# Exploring a minibinder's interface with a DUF1934 protein

The starting design is a 63-residue helical minibinder that rests against the strands and loops of a DUF1934 domain-containing protein from Pullulanibacillus.

Target sequence: MESQITVDIRLKSEMKAADMPLERTLLHTKGLLNIKDDVYYLRYQEEVEGVGSAHHTIKIKGDEALILRRGPVALRQPLKLGESLEGTYKSPVGNMQTVTHMNKCLVNWQGSKKSGYFVLGYQLSMQGQAIGQFTLTFKLREAKQ

Starting binder: PNNINDLFKGFLEFVFRKKRKGEPVYLKELKEYLLSKGFDKEFVSTIKVAFPPLYELLVKEKR

Modelled complex:
């Protein structure tokens, strides 16, 4: 079945690297959630000070996901649970290769409550440099008005 | 050095060194460090857009 829901999004982004404290940021915004044949598409915009609008798409299907960002910077990062996959990060000053190894992919959507959460966890390397473990937690709730 | 790979290496070197010491990373100090390594001012000004996931998590703009 297919549906489209305007959602409030609370995104927690966490990074853990060896010998460093846990780093965390929080984003509260609105977006669109499309659900078709058990595929979840989450779309939202982020105004980045001094940069402009970034457009985000998160696609999740089973144990696979795709992180897309468009705007002044572009990112295409495929993710698959248990696998290392390459992505491309394009900026005005050059392109970088990313590599992810996804180790967490959770989807919990309660259609009757129009709320839920997504969790994506992955190790990230950029240009061959190990960065750390990233965990993205999207808490979603249908937006009213 | 005015390529994104060298900029990224400089960014990681400074930021991770500070974080491993438990110190905050301020944008002004990061920019000063990169300029001292020979990067152009205009190129350094792109740091916020060059590495957004890392910048948003690791770098503070005030102080």
């Amino acid at each position: 079945m297919e549906s489209q829901i305007t959602v409030d999004i609370r995104l927690k982004s966490e990074m853990k690297a060896a010998d460093m404290p846990l780093e965390r940021t929080l984003l509260h915004t609105k977006g669109l959630l499309n659900i078709k044949d058990d595929v979840y598409y989450l779309r939202y915009q982020e105004e980045v000070e001094g940069v402009g609008s970034a457009h985000h798409t998160i696609k999740i299907k089973g144990d696979e996901a795709l992180i897309l960002r468009r705007g002044p910077v572009a990112l295409r990062q495929p993710l698959k649970l248990g696998e290392s996959l390459e992505g491309t990060y394009k900026s005005p000053v050059g392109n970088m290769q990313t590599v992810t190894h996804m180790n967490k992919c959770l989807v919990n959507w309660q259609g009757s409550k129009k709320s839920g959460y997504f969790v994506l966890g992955y190790q990230l390397s950029m240009q061959g440099q190990a960065i750390g473990q990233f965990t993205l937690t999207f808490k979603l709730r249908e937006a009213k008005q | 050095p005015n390529n994104i790979n060298d900029l990224f290496k400089g960014f990681l070197e400074f930021v991770f060194r500070k974080k491993r010491k438990g110190e905050p990373v301020y944008l002004k100090e990061l920019k000063e460090y990169l300029l001292s390594k020979g990067f152009d001012k205009e190129f350094v000004s792109t740091i916020k857009v060059a590495f957004p996931p890392l910048y948003e998590l690791l770098v503070k703009e005030k102080r």

Two binder helices form the interface. On helix 1, I4, F8 and L12 cover a largely nonpolar target patch around V93, M96 and I131, while F16 meets the target's M15 and M20, and K19 forms a salt bridge with its E23. Helix 3 runs from the target's V93, past Y89, to M15 and E23.

Each trial compares one binder mutation with the reference, the best design so far. All structures and binding outcomes here are computational estimates, with no measurements behind them.

## Trial 1: A50T

What does threonine do at position 50 of helix 3?

Prediction: A50T scores level with the reference. The backbone hydrogen bond to the target's Y89 survives, and the larger side chain adds contact with target V93, without evident benefit. Alanine stays.

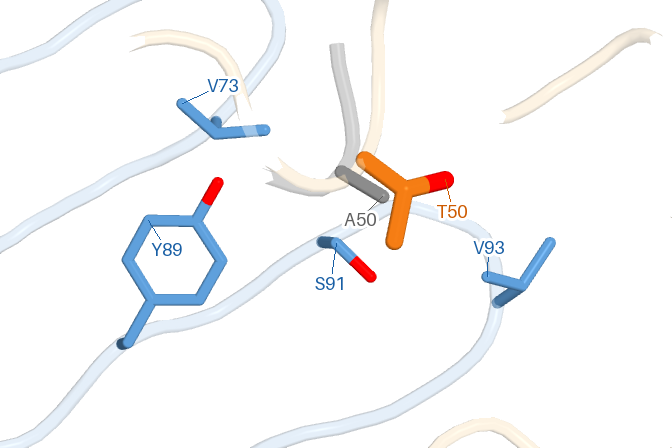
A50T beside target Y89 and V93, with the old side chain gray, the new one orange and target residues blue. In every panel, a dashed line is a polar contact in that particular model; some don't hold up in repeat predictions, and the text doesn't count them.

## Trial 2: I4F

How does an aromatic ring fare near the start of helix 1?

Prediction: I4F is expected to leave affinity about unchanged. Phenylalanine keeps isoleucine's contacts with target V93, G94 and M96 and reaches N95. Elsewhere, binder F8 trades target I131 for Q127, and binder L54 loses target F134, possibly offsetting any gain. The mutation is set aside.

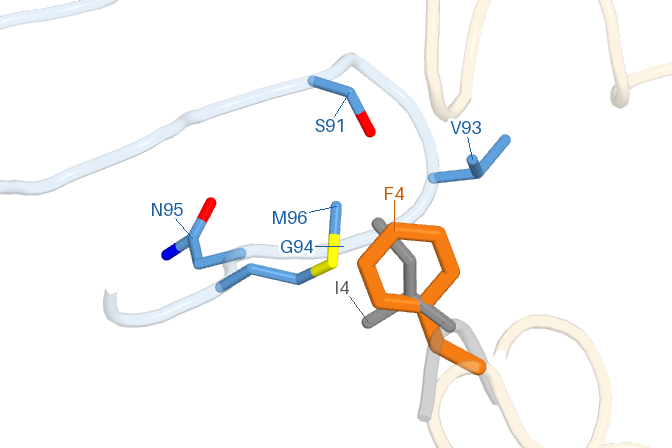
I4F with target V93, G94, N95 and M96.

## Trial 3: F16A

What happens when F16 in helix 1 shrinks to alanine?

Prediction: F16A is computed to be unfavorable. The ring lies against target M15 and M20, whose flexible, sulfur-bearing side chains suit aromatic partners. The variant cannot be placed confidently, but a methyl group probably leaves that surface uncovered. F16 stays.

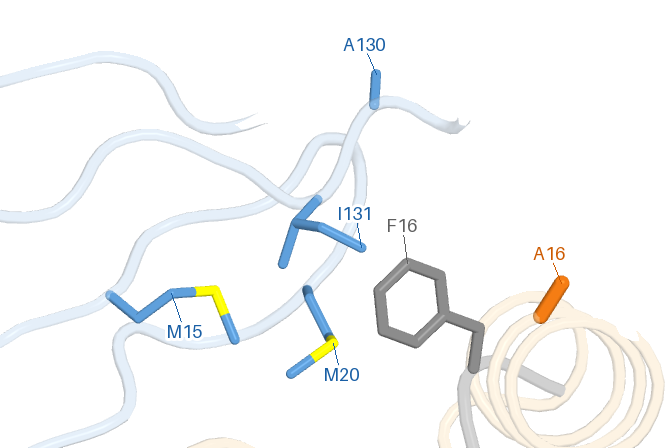
F16A with target M15, M20 and I131.

## Trial 4: I4V

What follows from shortening I4 by one carbon?

Prediction: I4V scores about the same as the reference. Valine holds on to target M96 but loses V93 and G94, suggesting that those contacts contribute little from this position. The reference keeps isoleucine.

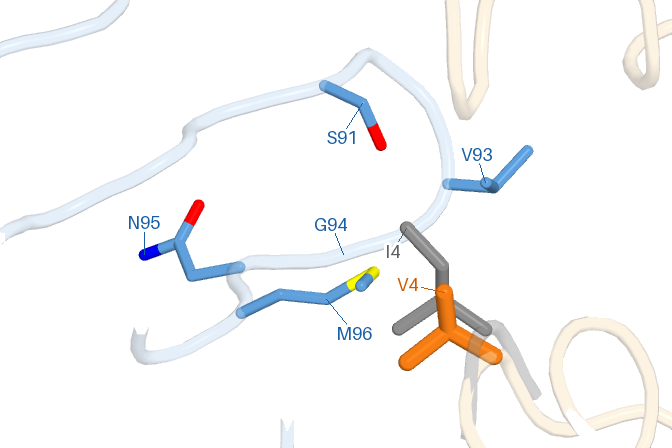
I4V near target V93, G94 and M96.

## Trial 5: F8M

How does methionine compare with F8 in helix 1?

Prediction: F8M makes no appreciable difference to computed affinity. Methionine retains target M96 and M126 while giving up Q129 and I131, and some helix 3 contacts shift. A flexible hydrophobic chain apparently does the ring's job well enough, though it is not adopted.

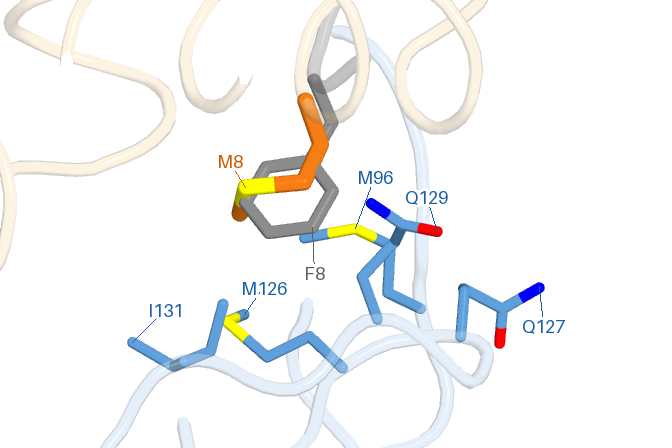
F8M among target M96, M126, Q129 and I131.

## Trial 6: F8E

And glutamate at the same position?

Prediction: F8E is expected to reduce affinity sharply, and no reliable binding arrangement emerges. F8 nestles among the target's M96, M126 and I131, where a carboxylate would probably shed water without finding a compensating charge. Since methionine is tolerated, nonpolar character seems to matter more than aromaticity. F8 remains.

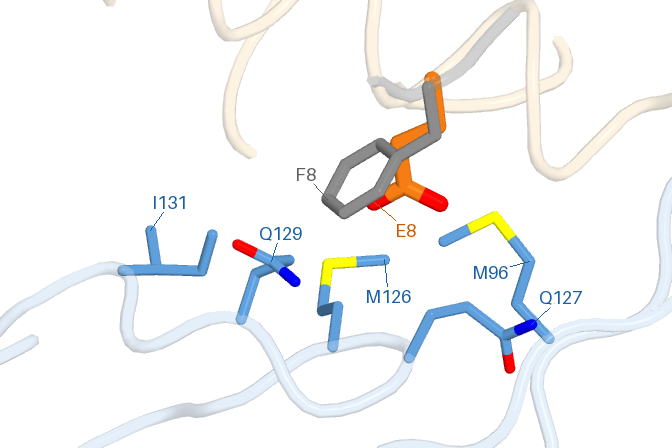
F8E laid onto the earlier design's pose, with target M96, M126 and I131.

## Trial 7: L57A

What is the effect of alanine at position 57, late in helix 3?

Prediction: L57A scores below the reference. Leucine spans target M15, E23, R24, T25 and F134. The variant's placement is uncertain, but alanine is likely too small to cover this stretch of strands. Leucine is retained.

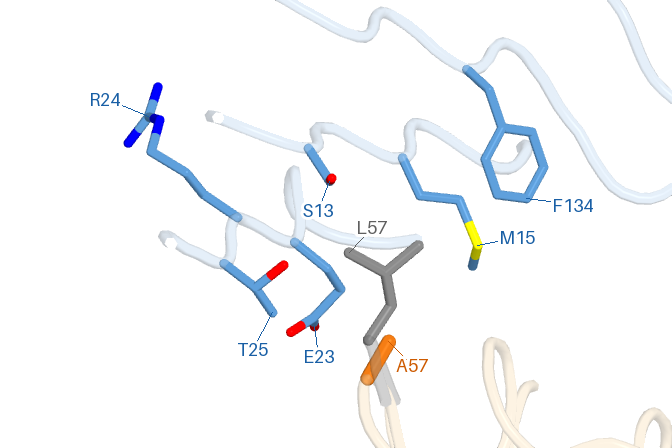
L57A with target M15, E23, R24, T25 and F134.

## Trial 8: V49E

How does a negative charge fare at position 49 of helix 3?

Prediction: V49E is computed to be roughly neutral. Valine rests on target V51, whereas glutamate only grazes the surface around target G50, V73 and P92. Its charge can presumably stay in water, avoiding the cost inferred for F8E. The reference is unchanged.

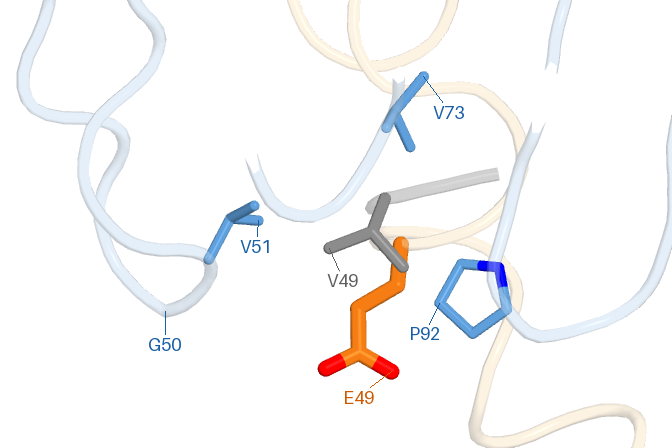
V49E near target G50, V51, V73 and P92.

## Trial 9: L58H

What does histidine do in place of L58 in helix 3?

Prediction: L58H scores far below the reference. Leucine contacts target M15 and E23, and the variant has no dependable modelled position. A flat, polar imidazole may be a poor partner for the methionine, even with a glutamate nearby. L58 stays.

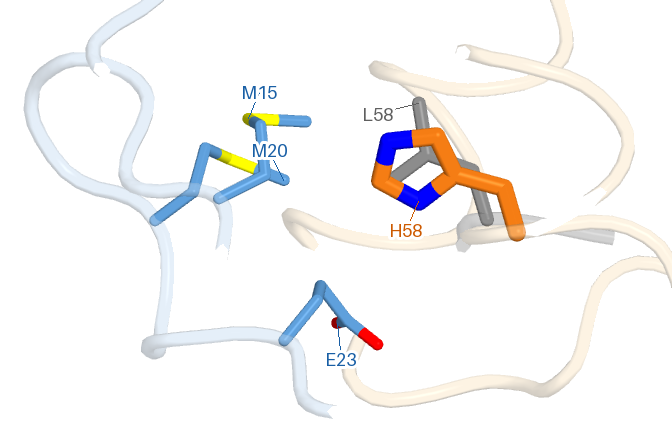
L58H with target M15, M20 and E23.

## Trial 10: L57V

How does valine compare with leucine at position 57?

Prediction: L57V is expected to reduce affinity, and its placement is unresolved. Valine is hydrophobic but, like alanine, shorter than leucine. Both results suggest that this position needs enough reach to meet the target around M15 and T25. Leucine is kept.

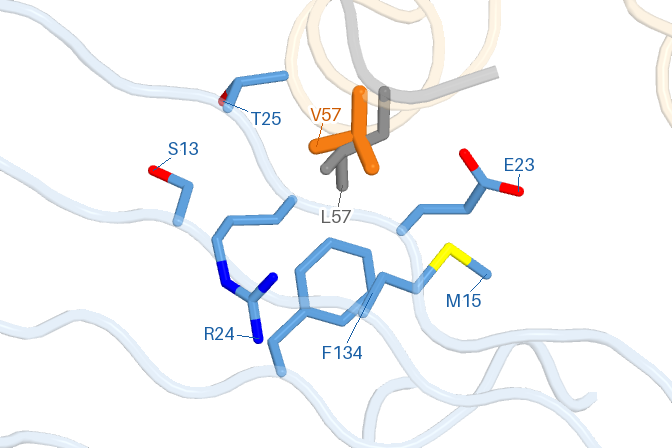
L57V with target M15, E23, T25 and F134.

## Trial 11: R20N

What happens when R20 in helix 1 becomes asparagine?

Prediction: R20N is computed to be unfavorable. Arginine lies against target M20, in a loop that also carries the acidic D19. Losing length or positive charge could matter, but without a trustworthy model of the variant complex, the cause remains open. R20 stays.

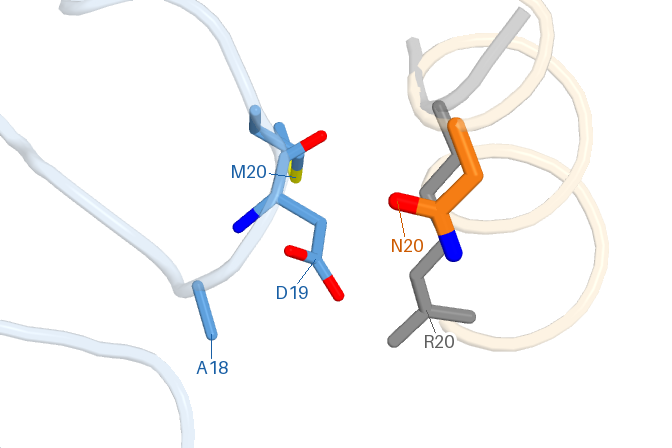
R20N beside target A18, D19 and M20.

## Trial 12: T46L

What does leucine do at position 46 of helix 3?

Prediction: T46L is expected to enhance affinity. Both residues touch target V93, but leucine replaces a hydroxyl-bearing side chain with a larger hydrocarbon, plausibly a better match for valine. Leucine also favors helices more than threonine does. Elsewhere, binder V49 gains target P92 and binder R20 gains target D19. This design becomes the reference.

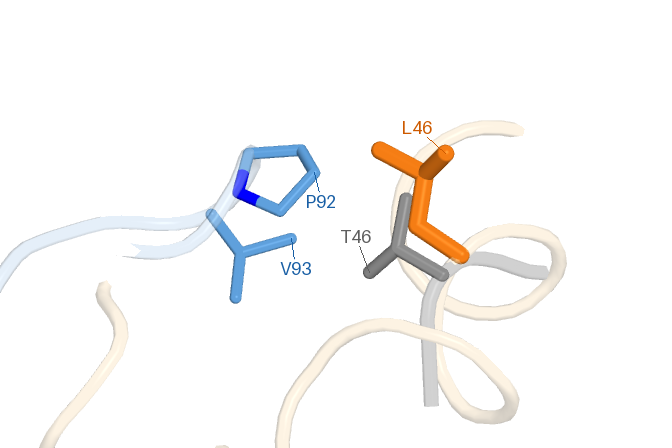
T46L next to target P92 and V93.

## Trial 13: A50T

How does threonine at position 50 behave alongside L46?

Prediction: A50T again scores on a par with the reference. It keeps the backbone hydrogen bond to target Y89 and adds contact with V93, just as before. The reference carries on with T46L alone.

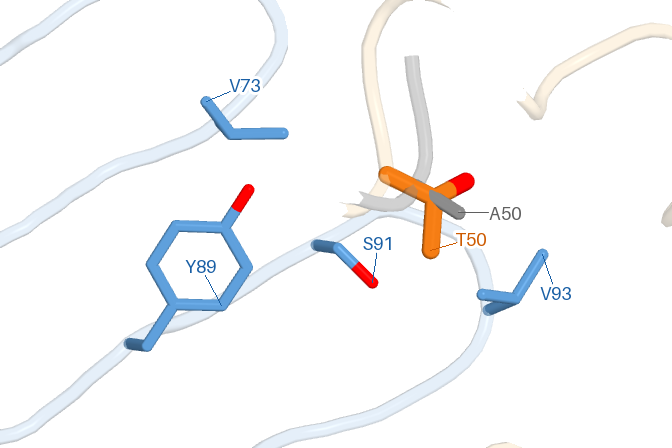
A50T with target V73, Y89, S91 and V93.

## Trial 14: P52Y

What happens when tyrosine replaces P52 in helix 3?

Prediction: P52Y is computed to be strongly favorable. In the reference, proline touches target V73 and Y89. Tyrosine leaves Y89, keeps V73 and extends to V48, V51 and R69. Its broad ring probably covers nonpolar surface that proline cannot reach, and aromatic rings also pair well with arginine.

Elsewhere, binder I4, F16 and A50 gain target N95, I131 and V93, respectively. The predicted improvement comes despite binder E56 losing a salt bridge to target R69, and binder L57 losing target S13 and F134. P52Y joins T46L in the reference.

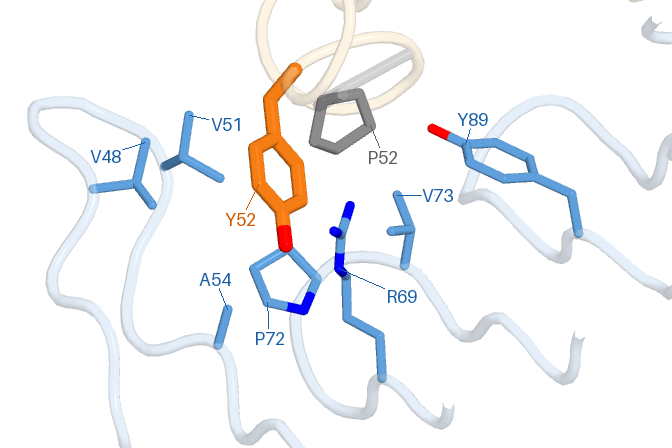
P52Y among target V48, V51, R69, V73 and Y89.

## Trial 15: I4P

How does proline fare at position 4?

Prediction: I4P leaves expected affinity essentially unchanged. Proline keeps target V93 and G94 but loses N95 and M96, while binder L7 and F51 pick up V93. Proline is often tolerated in a helix's first turn, which may help here. I4 remains.

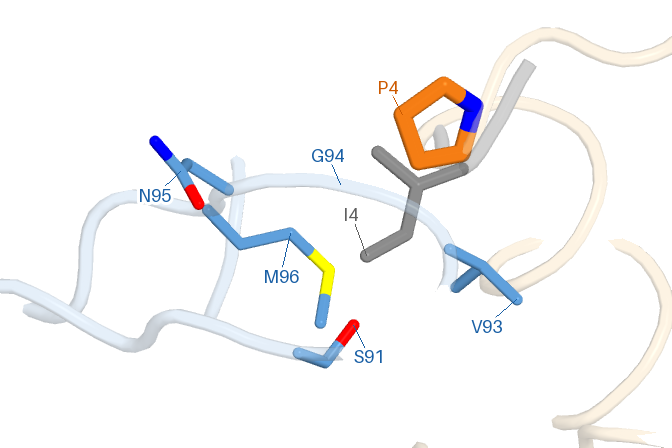
I4P near target V93, G94, N95 and M96.

## Trial 16: F16L

What is the effect of leucine at position 16?

Prediction: F16L scores below the reference. Phenylalanine now bridges target M15, M20 and I131, while leucine reaches only M20. Together with F16A, this suggests that the site needs the ring's size and shape as well as hydrophobicity. F16 is retained.

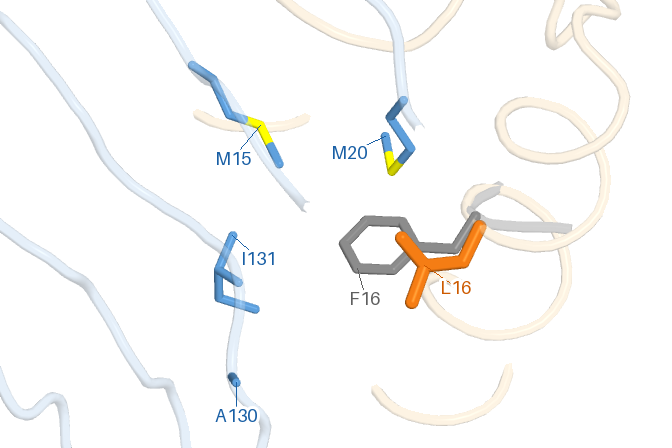
F16L with target M15, M20 and I131.

## Trial 17: A50S

What does serine do at position 50?

Prediction: A50S is computed to make little difference. Like alanine in the current reference, serine touches target V93 and hydrogen-bonds to Y89 through its backbone. That bond needs no particular side chain, which may explain why serine and threonine are both tolerated. Alanine stays.

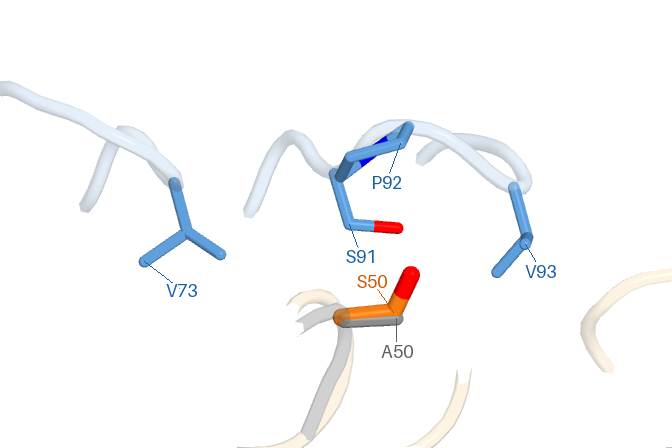
A50S near target S91, P92 and V93.

## The final design

The best design carries T46L and P52Y. It scores far above the start, and its interface is predicted with confidence.

Final binder: PNNINDLFKGFLEFVFRKKRKGEPVYLKELKEYLLSKGFDKEFVSLIKVAFYPLYELLVKEKR

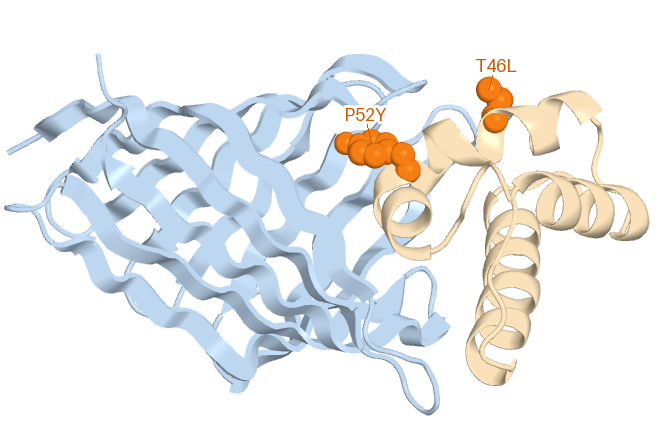
The final complex, with the target pale blue, the binder pale orange and side chains that differ from the start shown as orange spheres.

## What this target wants

The predictions favor substantial hydrophobic side chains along both contacting helices. On helix 3, they prefer tyrosine at position 52, against target V48, V51, R69 and V73, and leucine at 46, against target V93. Leucines at 57 and 58 cover the target around M15 and E23.

On helix 1, they favor phenylalanine at 16, across target M15, M20 and I131, and a large nonpolar residue at 8, where phenylalanine and methionine both suit target M96 and M126. Arginine is preferred to asparagine at 20, though the reason is unclear.

Binder positions 4, 49 and 50 accept the substitutions tried without a predicted gain. The changes to avoid, according to the predictions, are smaller side chains at 16 or 57 and, most of all, glutamate at 8 or histidine at 58, which put polar groups against the target's methionines.